The target is a chemotaxis signal transduction system response regulator protein from Cyanobacteriota.

Target sequence: MSKIEKIKVVLIEDSAVALEILQRLISSSEQIEVVGTAMDGAAGLEVIERTQPDVICTDLQMPGMDGLEFTREVMKRFPRPVLVISNAVQPTDVDNIYNLMQAGALDFFPKPTAGSAEDYERLKSTLITKIRVLASKKVG

Starting nanobody, numbered sequentially along the chain: EVQLVESGGGLVQPGRSLTLSCAASGFSSPLLDSGWYRQAPGKQRELVAAIFNELILDADSVKGRFTISRDNAKNSIYLQMNSLRPEDTALYYCAAFDRRVRRSYWGQGTQVTVSS

Predicted structure:
Amino acid sequence: MSKIEKIKVVLIEDSAVALEILQRLISSSEQIEVVGTAMDGAAGLEVIERTQPDVICTDLQMPGMDGLEFTREVMKRFPRPVLVISNAVQPTDVDNIYNLMQAGALDFFPKPTAGSAEDYERLKSTLITKIRVLASKKVG
Amino acid sequence: EVQLVESGGGLVQPGRSLTLSCAASGFSSPLLDSGWYRQAPGKQRELVAAIFNELILDADSVKGRFTISRDNAKNSIYLQMNSLRPEDTALYYCAAFDRRVRRSYWGQGTQVTVSS
Repeated sequence: MSKIEKIKVVLIEDSAVALEILQRLISSSEQIEVVGTAMDGAAGLEVIERTQPDVICTDLQMPGMDGLEFTREVMKRFPRPVLVISNAVQPTDVDNIYNLMQAGALDFFPKPTAGSAEDYERLKSTLITKIRVLASKKVG
Repeated sequence: EVQLVESGGGLVQPGRSLTLSCAASGFSSPLLDSGWYRQAPGKQRELVAAIFNELILDADSVKGRFTISRDNAKNSIYLQMNSLRPEDTALYYCAAFDRRVRRSYWGQGTQVTVSS
């Protein structure tokens, strides 16, 4: 039986509105706590070192240290499961996404919809489930 | 110069409706990440409604009473506020993200006061 302590999550997202939305979606679960946020990869590494999260959520595109470089630094310094959140996947990104997935990352694509309550609940549930699954995995 | 300018605030009686507008200018990308925030004196700023791509959400504190919308032709974001309560009294801010330059912008706010 899994420990019932809250799963600690760090979010890395350079859009203030998107960060708030993702934080609300993730925090809607009583089993998950967002213990830190950052708006770039370098700040993200500092937050991870301080908060020691169970799962890290990062965007693929960020200024400076992008999501791939950030994920490589995480795996080098503080190996943790990484969930990559991206609105779009370009064909030229396939190898980068593959490398991220080999490090324990999963893609999450919030699909734009007409904004129905049912679509929001499905997105929220999917995101929460992905975080819970990742939290149970060992990375190394 | 990138600007977000809010308007439509004012004094309004409880139970009434108000529409806030946010005119955006100088953005180099569509307003796919947009939101309305509010801050009452002595309180932390809170998100009350947001758009992310085509996903729309609102805060539990205003659930079902406030509706965010976007008019791409006018480059504007709106907040329809219904069934207003005194606890909705706050300075309301528009925020948006420019995905091309990867930067968030904020307006200076418009005051909403709900009182008899």

Every structure and outcome here reflects how a prediction model sees the interface, and none is a lab measurement.

## Round 1: Arg102

Q: What does lysine in place of the binder's Arg102, in CDR3, do?

A: Predicted affinity decreases sharply. Arginine forms salt bridges with the target's Asp14 and Asp59, and lies against Gln61 while hydrogen bonding to its backbone. With lysine, the binder cannot be placed reliably. The charge is unchanged, so arginine's reach and broad, bond-donating tip probably matter. The starting sequence remains the working design.

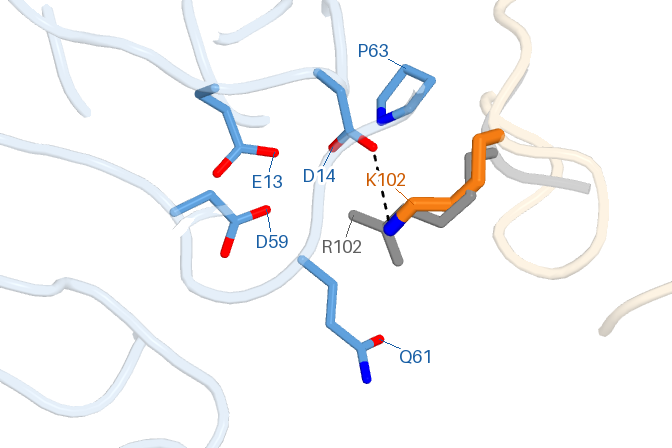
Lysine (orange) in place of Arg102 (gray), with target residues including Asp14, Asp59 and Gln61 in blue. Each close-up shows one of several predicted models, with close polar atoms joined by dashes; the description keeps to bonds found in a majority of the models.

## Round 2: Ser34

Q: How does tyrosine in place of Ser34, in CDR1, fare?

A: It ranks far worse and is dropped. Serine only grazes the target's Val17, and the tyrosine variant yields no trustworthy complex. A large ring may not fit here.

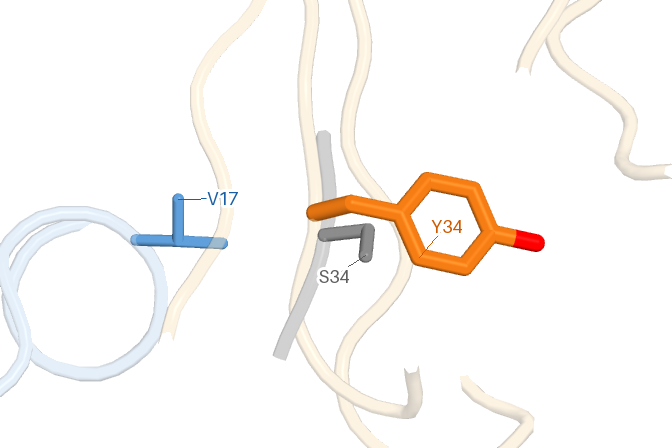
Tyrosine in place of Ser34, beside target Val17.

## Round 3: Ile51 and Glu54

Q: What about two CDR2 mutations, phenylalanine in place of Ile51 and lysine in place of Glu54?

A: The pair is computed to be unfavorable and is not kept. Ile51 brushes the target's Val17 and Ile21, while Glu54 skims the target loop from Thr113 to Gly115. The variant's binding geometry is uncertain, and the effects of added bulk and reversed charge cannot be separated.

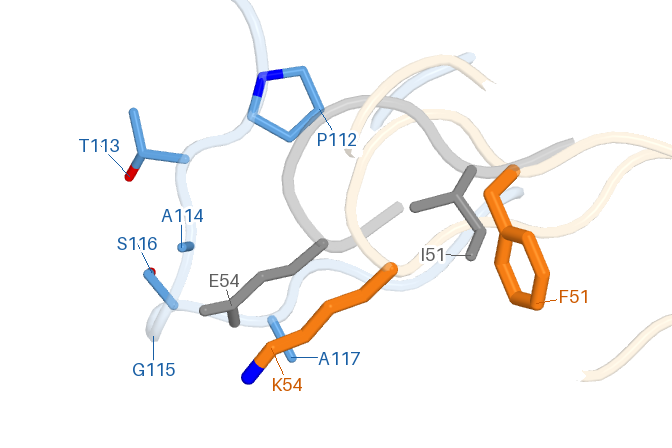
Phenylalanine in place of Ile51 and lysine in place of Glu54, with target residues Pro112 through Ala117.

## Round 4: Ser34

Q: And tryptophan in place of Ser34?

A: This ranks worse, so serine stays. Its faint contact with target Val17 again gives way to an unreliable model. Both aromatics may crowd the site, though size alone cannot explain why the larger one costs less.

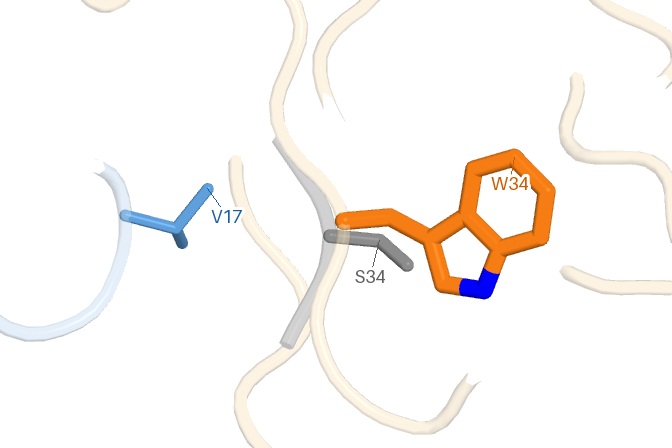
Tryptophan in place of Ser34, beside target Val17.

## Round 5: Leu55

Q: What happens with phenylalanine in place of Leu55, in CDR2?

A: Predicted affinity increases, and the mutation joins the working design. Leucine rests against the target's Tyr120. Phenylalanine keeps that contact and also reaches Pro112, suggesting that its ring covers this nonpolar patch more fully. Next door, binder Glu54 gains a backbone-to-backbone hydrogen bond with target Thr113 and a contact with Ala114.

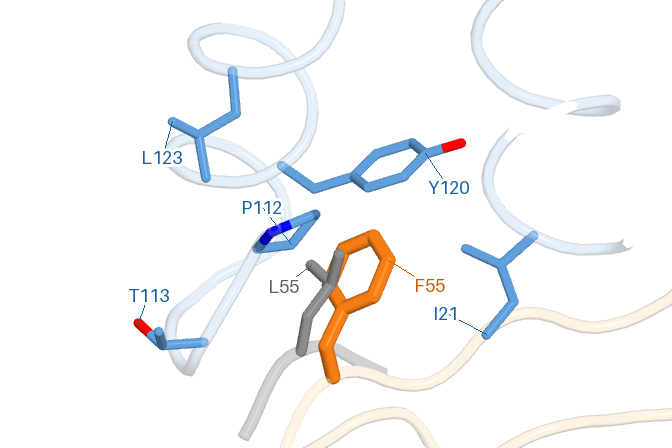
Phenylalanine in place of Leu55, among target Ile21, Pro112, Tyr120 and Leu123.

## Round 6: Glu54 and Ser104

Q: What comes of aspartate in place of Glu54 together with asparagine in place of Ser104, in CDR3?

A: The design ranks far better, and both mutations carry forward. Asp54 keeps the backbone bond to target Thr113 but loses touch with Ala114. Ser104 hydrogen bonds to the backbone of target Ala16, whereas Asn104 bonds to the backbones of both Asp14 and Ala16 and nestles against Ala16. The longer amide plausibly suits this exposed backbone, but neither mutation is tested alone, so the credit belongs to the pair.

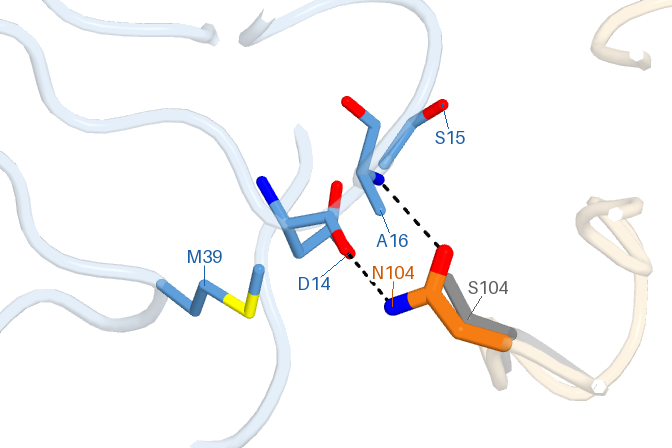
Asparagine in place of Ser104, with target Asp14, Ser15, Ala16 and Met39.

## Round 7: Asp58

Q: How does leucine in place of Asp58, in CDR2, compare?

A: Predicted affinity is about the same, and aspartate stays. A backbone hydrogen bond from Asp58 to the target's Arg24 disappears, and leucine finds no lasting contact. That bond seems to contribute little.

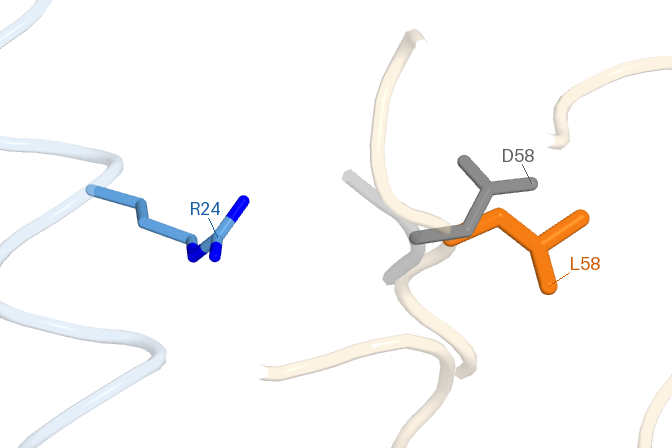
Leucine in place of Asp58, near target Arg24.

## Round 8: Ala59

Q: What does lysine in place of the binder's Ala59, also in CDR2, do?

A: The ranking hardly moves, and the working design is unchanged. Either residue only brushes the target's Arg24, so this position probably lies at the rim of the interface.

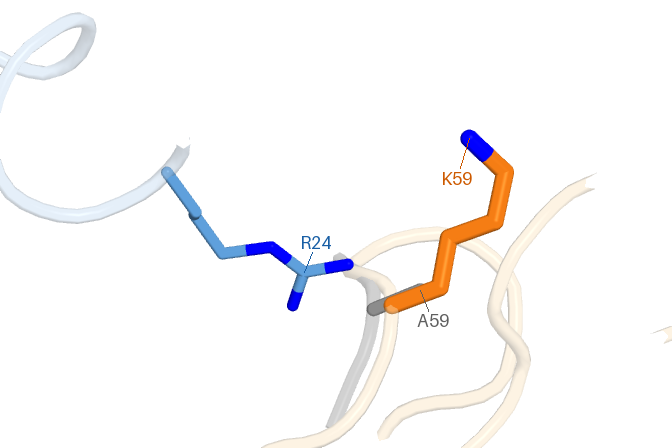
Lysine in place of Ala59, near target Arg24.

## Round 9: Leu57

Q: What about tryptophan in place of Leu57, in CDR2?

A: It is computed to be roughly neutral, so leucine stays. Both side chains lie against the target's Ile21, Arg24 and Tyr120, and tryptophan adds a hydrogen bond to Tyr120. Elsewhere, binder Asn53 gains a bond to target Asn87, while binder Phe52 loses contact with Ile21. The gains and the loss may cancel.

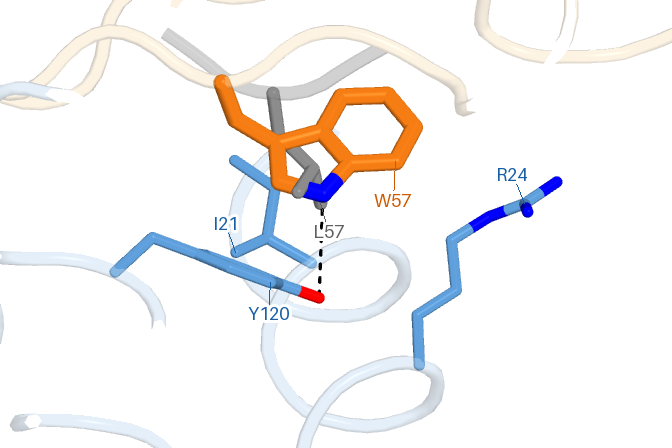
Tryptophan in place of Leu57, with target Ile21, Arg24 and Tyr120.

## Round 10: Asn104

Q: How does tyrosine in place of Asn104 fare?

A: Predicted affinity decreases steeply, and asparagine is retained. Asn104 bonds to the target backbone at Asp14 and Ala16, but with tyrosine no dependable arrangement emerges. The ring is probably too bulky for a spot suited to a compact polar group.

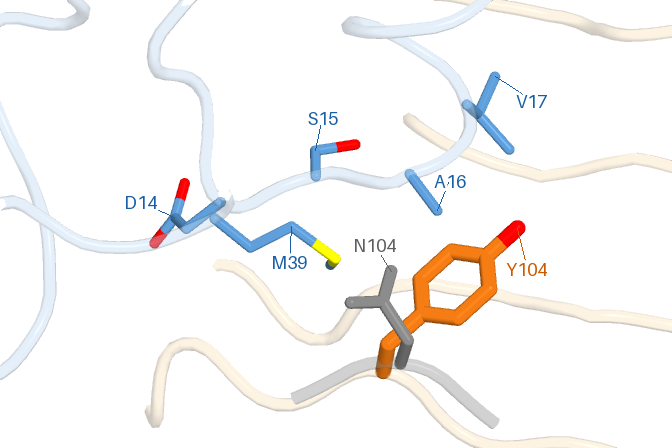
Tyrosine in place of Asn104, with target Asp14 through Val17 and Met39.

## Round 11: Phe52

Q: What happens with leucine in place of Phe52, in CDR2?

A: The variant ranks better and becomes the working design. Phenylalanine touches the target's Ala18, Ile21, Lys111 and Pro112, while leucine keeps only the helix residues Ala18 and Ile21. Binder Asn53 gains a hydrogen bond to target Asn87, and binder Arg102 loses one to Gln61, though its bond to that residue's backbone remains. A smaller side chain may let CDR2 settle more comfortably, but the contacts do not clearly explain the gain.

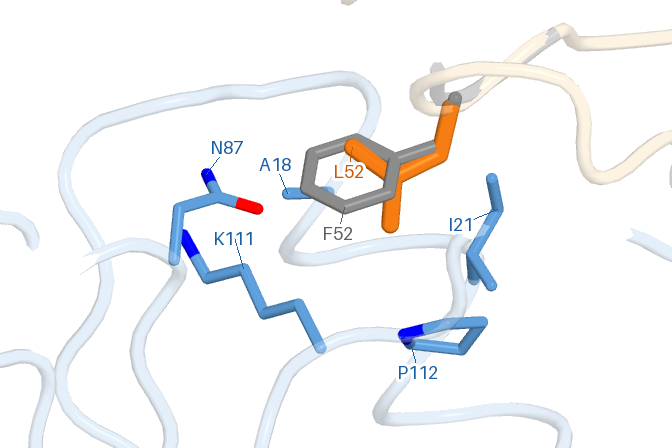
Leucine in place of Phe52, with target Ala18, Ile21, Asn87, Lys111 and Pro112.

## Round 12: Phe55 and Arg99

Q: What comes of leucine in place of Phe55 along with glycine in place of Arg99, in CDR3?

A: Predicted affinity decreases, and neither mutation is kept. Phe55 now contacts the target's Ile21, Pro112, Ala114, Tyr120 and Leu123, whereas leucine reaches just Pro112, Gly115 and Tyr120. Binder Leu47 and Leu57 stop packing against target Arg24, although Leu47 gains a backbone bond to it. Glycine loses Arg99's faint contact with target Asn87. Round 5 points to the missing ring as a likely cause, but glycine may contribute too.

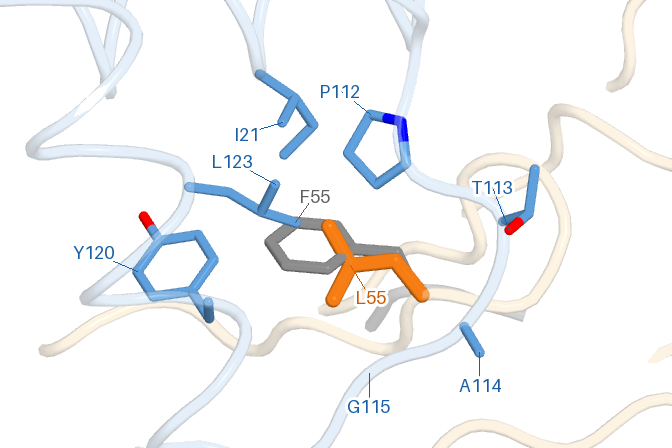
Leucine in place of Phe55, with target residues including Ile21, Pro112, Tyr120 and Leu123.

## Round 13: Arg102

Q: What does lysine in place of Arg102 do in the current working design?

A: It is computed to be unfavorable, so arginine stays. Lysine rests against the target's Pro63, giving up the salt bridges to Asp14 and Asp59 and the contacts with Gln61. As in round 1, positive charge alone appears insufficient for this acidic site.

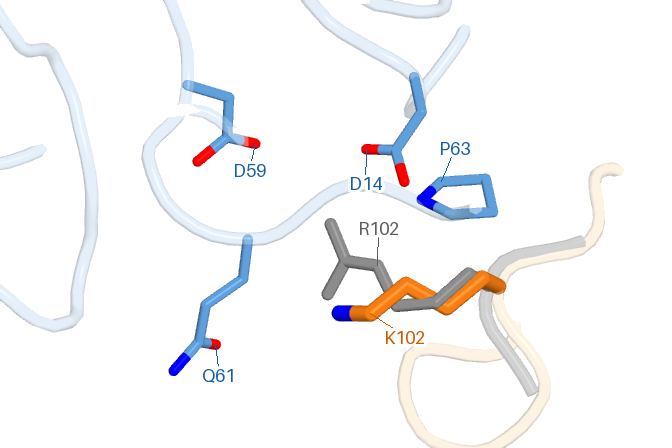
Lysine in place of Arg102, with target Asp14, Asp59, Gln61 and Pro63.

## Round 14: Ala50 and Asn53

Q: How do methionine in place of Ala50 and glutamine in place of Asn53, both in CDR2, compare?

A: Together they rank worse and are set aside. Methionine extends alanine's contact with target Ile21 to Val17 and Glu20. Glutamine still touches target Thr113 but lacks asparagine's hydrogen bonds to Asn87 and the Pro112 backbone. Binder Leu52 picks up Pro112, and binder Arg102 regains a bond to target Gln61 but sits near the like-charged Lys111. Lost bonds, crowding or repulsion could be responsible, and neither mutation can be singled out.

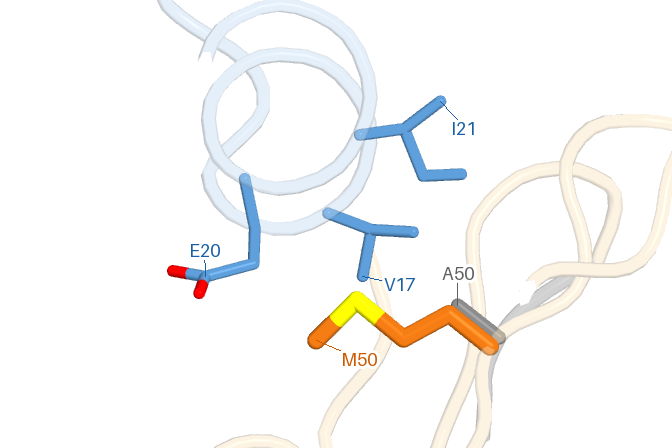
Methionine in place of Ala50, with target Val17, Glu20 and Ile21.

## Round 15: Asp33 and Phe97

Q: What about proline in place of Asp33, in CDR1, with methionine in place of Phe97, in CDR3?

A: The combination is computed to be strongly unfavorable and is dropped. Proline touches the target's Ser15 and Val17 but cannot make aspartate's hydrogen bond to Ser15. Methionine, like phenylalanine, lies against target Asp14 and Ser15. New contacts elsewhere do not compensate: binder Tyr37 bonds to target Glu20, and binder Asn104 and Trp106 touch Ser15 and Ala16, respectively. The lost bond, proline's rigidity or the missing ring could each play a part.

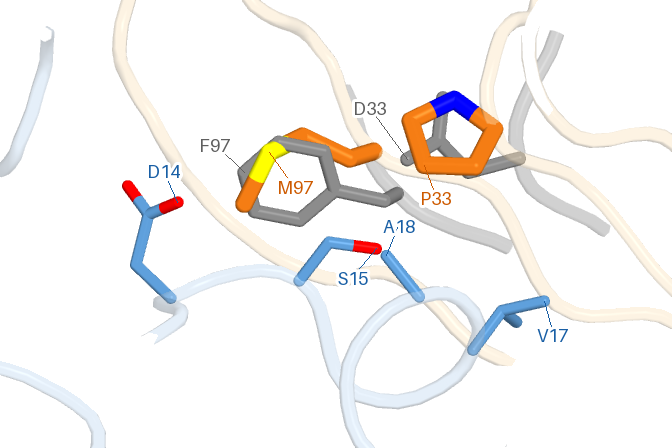
Proline in place of Asp33 and methionine in place of Phe97, with target Asp14, Ser15, Val17 and Ala18.

## Round 16: Ala95

Q: What happens with serine in place of Ala95, in CDR3?

A: Predicted affinity is essentially unchanged, and alanine stays. Alanine scarcely reaches the target's Val17, and serine makes no consistent contact, so the position seems peripheral. Binder Leu52 gains a contact with target Lys111 without evident benefit.

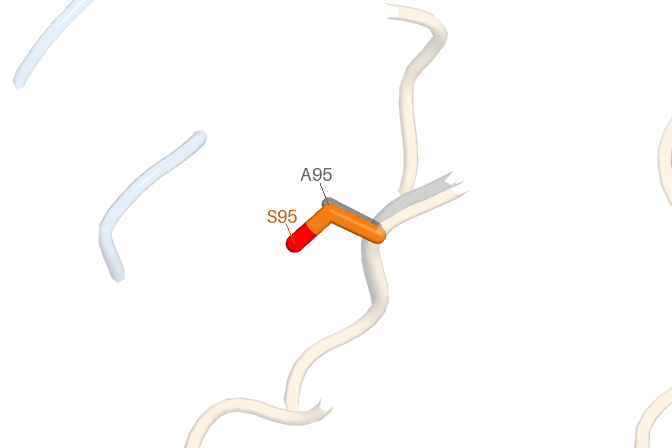
Serine in place of Ala95, with no target residue close enough to be drawn.

## What this target wants

The best design overall comes from round 11 and ranks far better than the start. It carries Leu52, Asp54, Phe55 and Asn104, and its interface is predicted with confidence.

Final sequence: EVQLVESGGGLVQPGRSLTLSCAASGFSSPLLDSGWYRQAPGKQRELVAAILNDFILDADSVKGRFTISRDNAKNSIYLQMNSLRPEDTALYYCAAFDRRVRRNYWGQGTQVTVSS

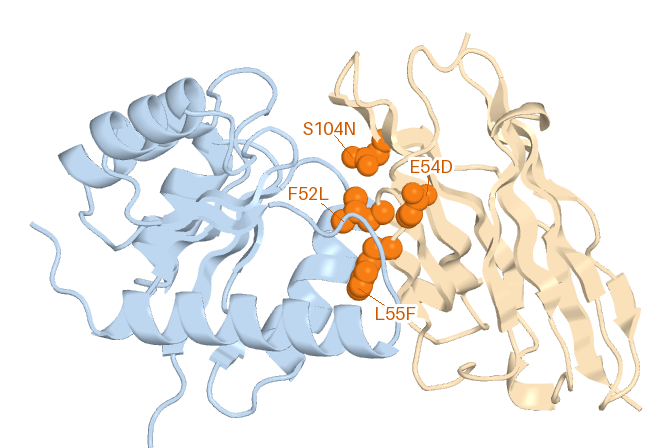
The final complex, with the target in pale blue, the binder in pale orange and side chains that differ from the start as orange spheres.

The predictions favor a binder with a polar anchor and a hydrophobic face. In CDR3, they favor arginine at 102 for the target's Asp14 and Asp59, and a compact hydrogen-bonding residue such as asparagine at 104 for the target backbone at Asp14 and Ala16. Binder Asp33 and Phe97, tested only together, complete this region around target Ser15.

In CDR2, they favor phenylalanine at 55 against the target's Ile21, Pro112, Tyr120 and Leu123, and leucine over phenylalanine at 52. Position 57 accepts leucine or tryptophan. Binder Ala50 and framework Leu47 line the target helix, while the short polar Asn53 and Asp54 bond to the target's loops.

The predictions disfavor lysine at 102, large aromatics at 34 and tyrosine at 104, as well as the paired mutations tried at 51 and 54, 50 and 53, and 33 and 97. The mutations at 58, 59 and 95 make little difference, and extra contacts alone do not guarantee higher predicted affinity.